Side-chain swaps in a minibinder against Sjogrens syndrome scleroderma autoantigen 1

The target was Sjogrens syndrome scleroderma autoantigen 1 from the Asgard group.

Target sequence: MMNERHDDSVKKMAELLRQGATMLAEACPQCGSPLLRVGEDIYCAKCNRRIVYEKSDRQKPAEGQVVKDILPELRETLIGKLDILKDVIGSETDTEALTRLANLMVLLLQALEKLEDMSR

Starting binder sequence: GAEEYEEFFELFEEEDLAQLAVYLRQLRIALRSGDIERIERRVRRVIRLIEILNRRYRRRRAARARRARNQ

The predicted pose of the binder on its target:
């Protein structure tokens, strides 16, 4: 199960970009790779497939709805990562690694605090 | 859930929310990857953007309250 498809997806992405594809900030729901837009089609080079949106009256949800959908999931993910970091920091003895992990923990806590501030 | 952010979203333009959606999606991807350096970069971008938006939100909320009192 080595990632042979990964090398092919990089070559495919480069080819699509040369053909005028635009890289989107949106990620493929299956693999997390950046999506590409070619004309009106949205494409994932890693999965080698087109992403289809059929419901035109719902095809592009308002950006506010996208944010509302992502925020609860992200909060839960941040809390989970902080929990993992706590354990990793507890067992790590290398000073440079500990500094890097501690800085990450502070950043994740700041992010979580900012998300809570938005809800106030 | 999503309801706790409703007032925040009412006071912002679609462009502001679009920028936030982009950054949050990128952070979500980075968190799944486990790449610490990518996570750090995306978290910093999100924090900075939220700080800007929170200042605008508080200004707009205060202005709204002043208009309501003055009619």
């Amino acid at each position: 199960m080595m990632n042979e498809r990964h090398d092919d997806s990089v070559k495919k992405m480069a080819e699509l970009l040369r053909q005028g594809a635009t890289m989107l900030a949106e990620a493929c729901p299956q693999c997390g790779s950046p999506l590409l837009r070619v004309g009106e089609d949205i494409y994932c080079a890693k999965c080698n497939r087109r992403i289809v949106y059929e419901k035109s009256d719902r095809q592009k949800p308002a950006e506010g709805q996208v944010v509302k959908d992502i925020l609860p999931e992200l909060r839960e993910t941040l809390i989970g990562k902080l929990d993992i970091l706590k354990d990793v920091i507890g067992s790590e003895t290398d000073t440079e690694a500990l500094t890097r992990l501690a800085n990450l923990m502070v950043l994740l806590l700041q992010a979580l605090e900012k998300l809570e501030d938005m809800s106030r | 859930g999503a309801e706790e952010y409703e007032e925040f979203f009412e006071l912002f333009e679609e462009e502001d929310l679009a920028q936030l959606a982009v950054y949050l999606r990128q952070l979500r991807i980075a968190l799944r990857s486990g790449d610490i350096e990518r996570i750090e970069r995306r978290v910093r971008r999100v924090i900075r953007l939220i700080e800007i938006l929170n200042r605008r939100y508080r200004r707009r909320r205060a202005a709204r309250a002043r208009r309501a009192r003055n009619q």

Every structure and outcome here came from computational prediction, and none was measured in the laboratory.

Val43Lys, in the binder's third helix, ranked far worse than the starting design. Valine had rested against the target's Leu107, and with lysine the binder could no longer be placed reliably. A long, charged side chain probably fitted poorly against this nonpolar patch.

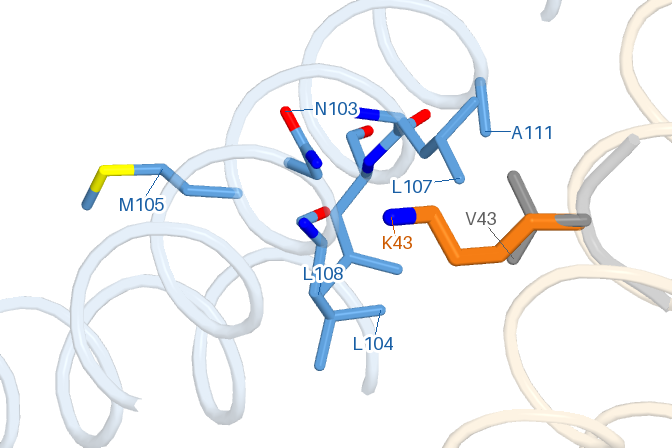
Val43Lys laid onto the earlier pose near target Leu104, Leu107 and Leu108, with the old side chain gray, the new one orange and the target's residues blue. In every panel, a dashed line is a polar contact in that particular model; the discussion ignores those that don't recur across predictions.

Ala2Tyr+Tyr5Trp+Leu20Lys was predicted to be very harmful. In the first helix, Ala2 had touched target Lys68, while Tyr5 had met Leu71, Met118 and Ser119 and hydrogen-bonded to Arg75. In the second, Leu20 had lain against target Val67. The variant had no dependable pose, and either the added bulk or the new charge could have been responsible.

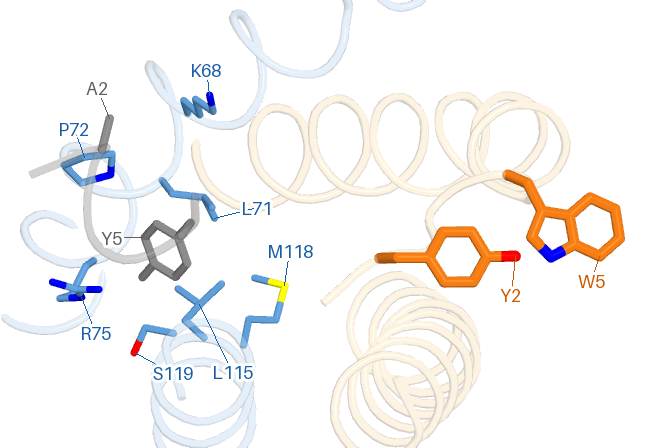
Ala2Tyr and Tyr5Trp laid onto the earlier pose, near target Lys68, Leu71, Arg75 and Met118.

Val43Thr ranked better and became the running best. Threonine leaned on target Leu107 just as valine had, so the contacts did not explain the gain. Unlike lysine, it kept valine's compact, branched shape and added polarity without a charge.

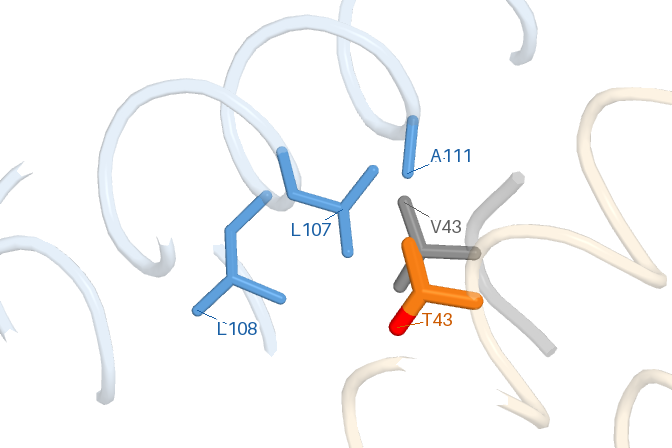
Val43Thr beside target Leu107, Leu108 and Ala111.

Leu17Arg+Ala18Gly+Arg25Ala, all in the second helix, ranked about level with the running best and was not kept. Position 17 lost target Gly64, position 18 left Glu63, and position 25 moved from the target's Ala25 to its Met23 and Pro34. The whole binder shifted, so a similar rank concealed a different arrangement.

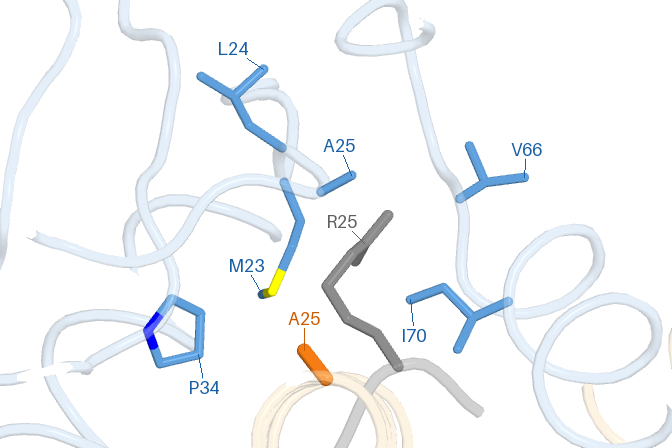
Arg25Ala with target Met23, Ala25, Pro34 and Ile70.

Ile47Phe, in the third helix, was predicted to weaken binding greatly. Isoleucine had nestled among target Gln110, Ala111 and Lys114, whereas phenylalanine left the binder's placement uncertain. Both are hydrophobic, which suggested that the rigid ring was too large for the space.

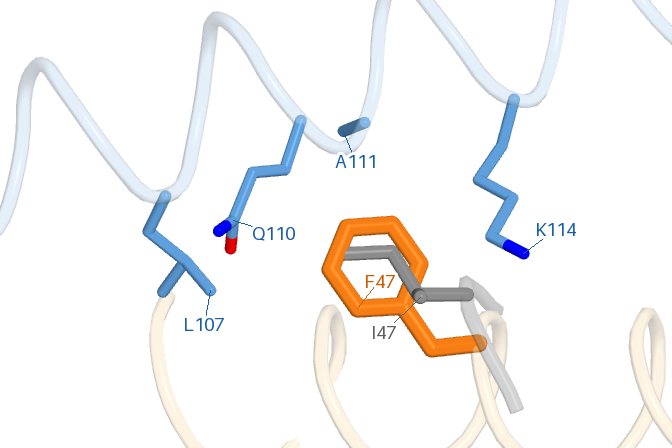
Ile47Phe among target Leu107, Gln110, Ala111 and Lys114.

Ala2Leu+Val22Arg+Leu31Tyr ranked far worse and yielded no trustworthy pose. Ala2 had touched target Lys68, and Val22 had lacked a steady partner. Leu31, in the second helix, had fitted against target Thr77, Leu78 and Lys81, with its backbone hydrogen-bonded to that lysine. Crowding by tyrosine was a plausible cause, although the swap was never tested alone.

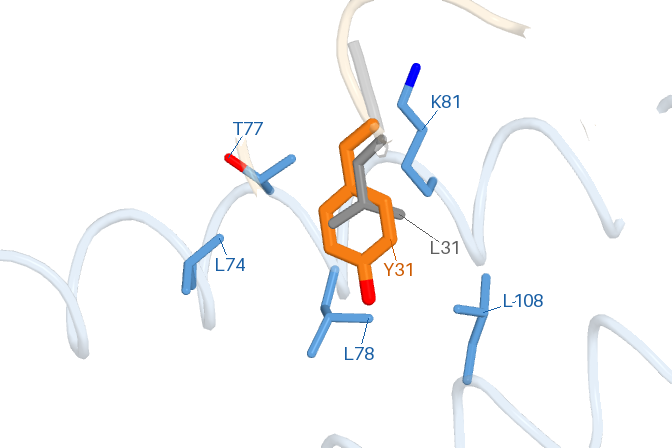
Leu31Tyr near target Thr77, Leu78 and Lys81.

Leu20Val was predicted to be very harmful. Valine still reached target Val67, and binder Ile50 even gained a contact with target Leu115, so the contacts offered no clear explanation. Valine is shorter than leucine and branches next to the backbone, which may have suited the second helix and its packing less well.

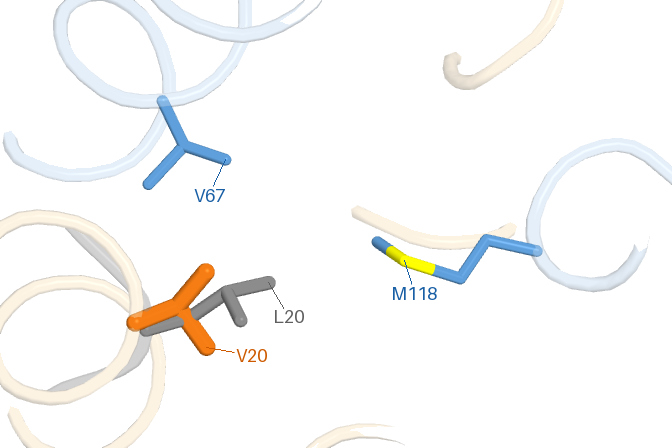
Leu20Val with target Val67 and Met118.

Arg28Leu, in the second helix, was predicted to strengthen binding and joined Val43Thr in the running best. Arginine had formed a salt bridge with target Glu73, while leucine settled against Glu73, Leu74 and Thr77. Elsewhere, binder Glu14, Arg25 and Ile50 gained packing, and Glu37 lost its salt bridge to target Arg100. Covering this stretch of target helix with a nonpolar side chain was apparently worth more than the charge pair.

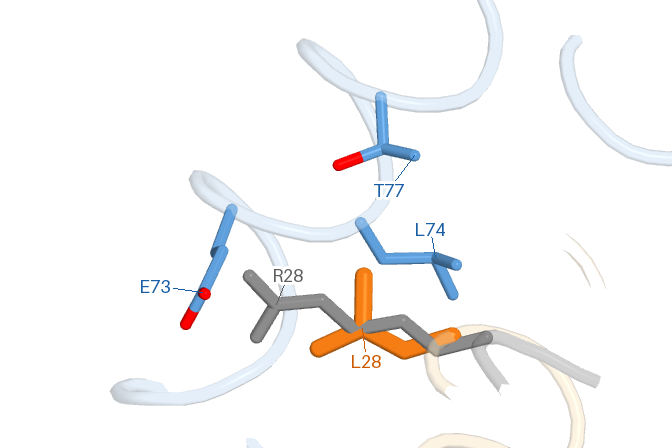
Arg28Leu against target Glu73, Leu74 and Thr77.

Arg32Glu, one helical turn further along, was predicted to be harmless but brought no gain and was set aside. The salt bridge to target Glu73 disappeared, and glutamate only grazed Thr77. That bridge seemed dispensable, though a new contact between binder Ala21 and target Val66 may have offset its loss.

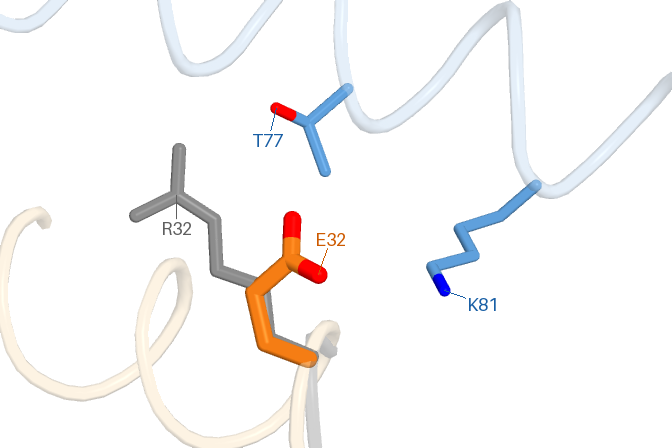
Arg32Glu near target Thr77 and Lys81, with the old binder laid onto the new pose.

Arg69Gly left the ranking essentially unchanged and was not carried forward. This position lay at the far end of the third helix, where neither residue made lasting contact with the target, so there was probably little to lose.

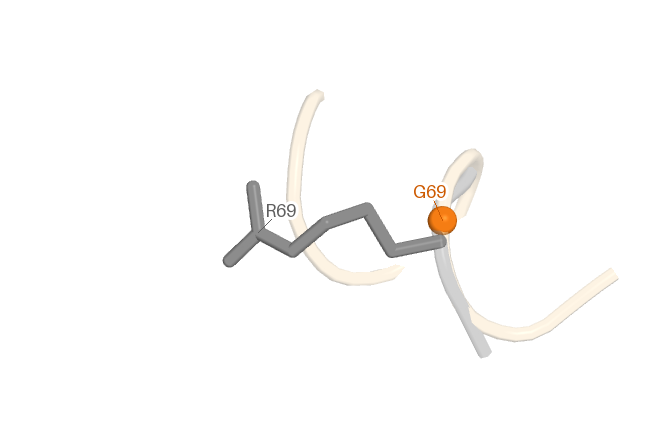
Arg69Gly, with the old binder laid onto the new pose and no target residue close enough to draw.

Glu4Arg+Leu17Ser+Leu20Ile ranked far below the running best. Arg4 reached target Ser119 and Arg120, where glutamate had only brushed Ser119, and Ser17 kept leucine's contact with target Glu63. However, Ile20 scarcely reached target Val67, while binder Tyr5 lost target Met118 and binder Glu14 lost target Glu63. Isoleucine branches next to the backbone as valine does, making position 20 a reasonable but unproven suspect.

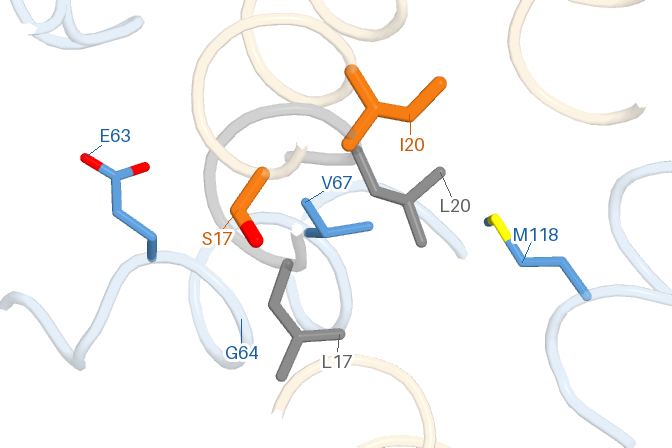
Leu17Ser and Leu20Ile near target Glu63, Gly64, Val67 and Met118.

Phe12Asn+Glu13Ser+Ile50Ala was predicted to be helpful, and all three swaps entered the running best. Loop positions 12 and 13 had no steady target partner before or after. In the third helix, Ile50 had pressed on target Lys114, Leu115 and Met118, whereas alanine only skimmed Lys114. Meanwhile, binder Glu4, Leu20 and Ala21 picked up target Ser119, Met118 and Val66, respectively. The smaller residue may have let the helices settle differently, or the new loop may have helped.

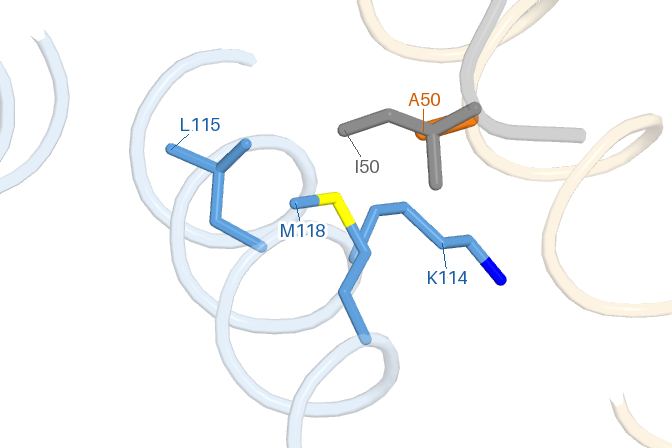
Ile50Ala beside target Lys114, Leu115 and Met118.

Ala2Leu+Glu4Gln+Ala18Thr ranked about the same, so the running best stood. Leu2 added target Pro72 to the existing Lys68 contact, while Gln4 and Thr18 stayed on target Ser119 and Glu63. Binder Glu14 lost its hydrogen bond to the Glu63 backbone, and Glu51 lost its salt bridge to target Lys114. Gains and losses may have cancelled.

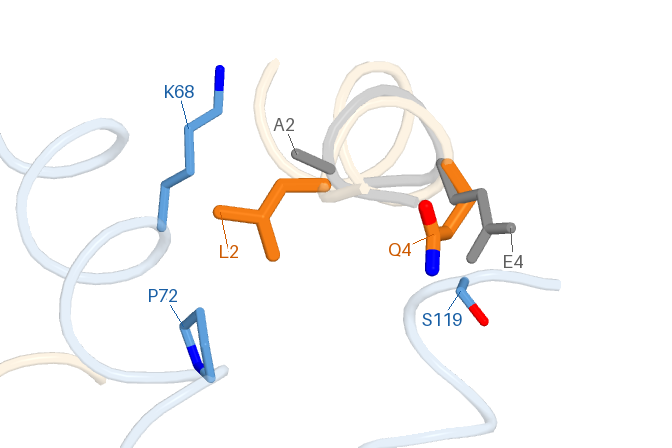
Ala2Leu and Glu4Gln near target Lys68, Pro72 and Ser119, with the old binder laid onto the new pose.

Arg61Asp, in the third helix, was predicted to weaken binding. Arginine had hydrogen-bonded to the backbone of target Arg120, and aspartate found no stable partner. The short, acidic side chain probably lacked both the reach and the donor groups for that bond.

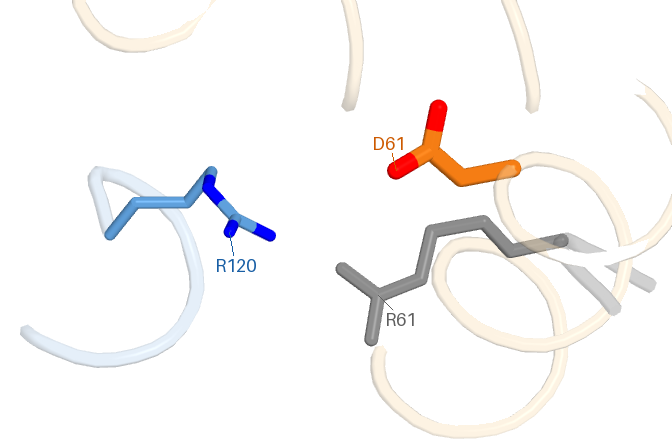
Arg61Asp with target Arg120.

Arg44Tyr, in the same helix, was predicted to be neutral and was not adopted. Arginine had lain along target Leu107, but tyrosine made no consistent contact, and binder Glu4 and Glu14 also lost some packing. These contacts appeared to contribute little.

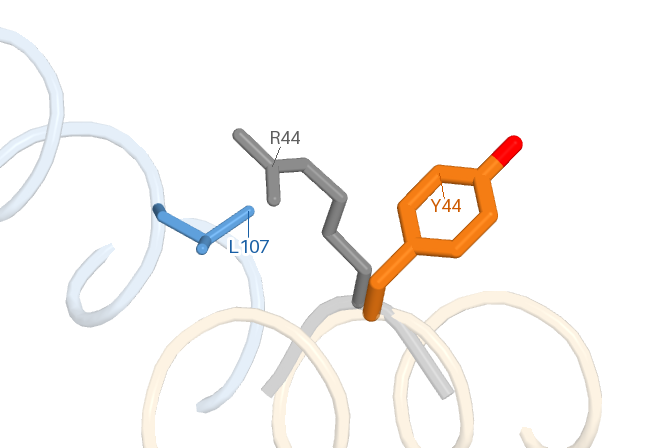
Arg44Tyr with target Leu107.

Tyr5Ser+Ala21Ile+Gln26Thr ranked much worse. Serine gave up tyrosine's contacts with target Leu71, Met118 and Ser119. In the second helix, position 21 extended its reach from target Val66 to Ala25, Val67 and Ile70, while position 26 stayed off the interface. Binder Leu24 traded target Leu71 for Ile70, and some contacts with target Glu63 vanished. Losing the aromatic ring was a likely cost, but the bulkier Ile21 could also have disturbed the fit.

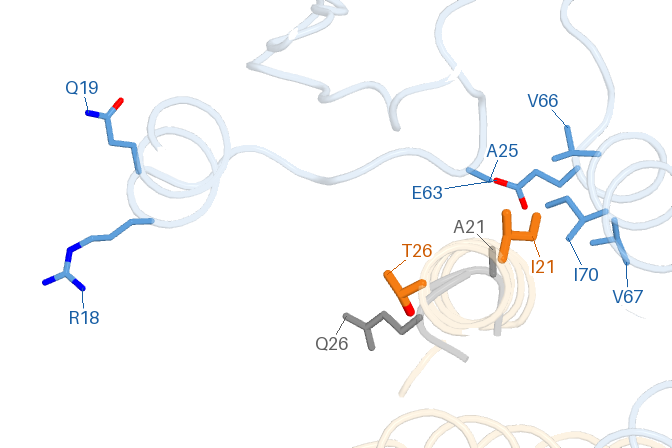
Ala21Ile and Gln26Thr with target Ala25, Val66, Val67 and Ile70.

The best design overall carried Phe12Asn+Glu13Ser+Arg28Leu+Val43Thr+Ile50Ala. It ranked far better than the start, and its interface was predicted with confidence.

Final binder sequence: GAEEYEEFFELNSEEDLAQLAVYLRQLLIALRSGDIERIERRTRRVIRLAEILNRRYRRRRAARARRARNQ

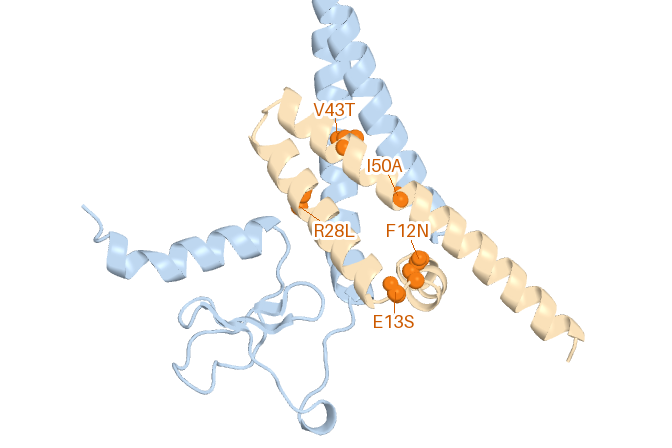
The final complex, with the target pale blue, the binder pale orange and the side chains that differ from the start as orange spheres.

The predictions favored a binder that covered the target's helices with closely fitting, mostly nonpolar side chains. In the second helix, that meant leucine at 20 against target Val67 and Met118, at 28 against Glu73, Leu74 and Thr77, and probably at 31 against Thr77, Leu78 and Lys81. In the third, it meant a small, uncharged threonine at 43 by target Leu107 and Leu108, isoleucine at 47 by Ala111, and a long hydrogen-bond donor, arginine, at 61 for the Arg120 backbone. Tyrosine at 5 and alanine at 50 had support only from combined swaps, while binder positions 32, 44 and 69 tolerated the changes tried.

The predictions argued against lysine at 43, a phenylalanine ring at 47, aspartate at 61 and replacing leucine at 20, even with the similar valine. Size and shape appeared to matter as much as hydrophobicity, and salt bridges to target Glu73 did not need preserving.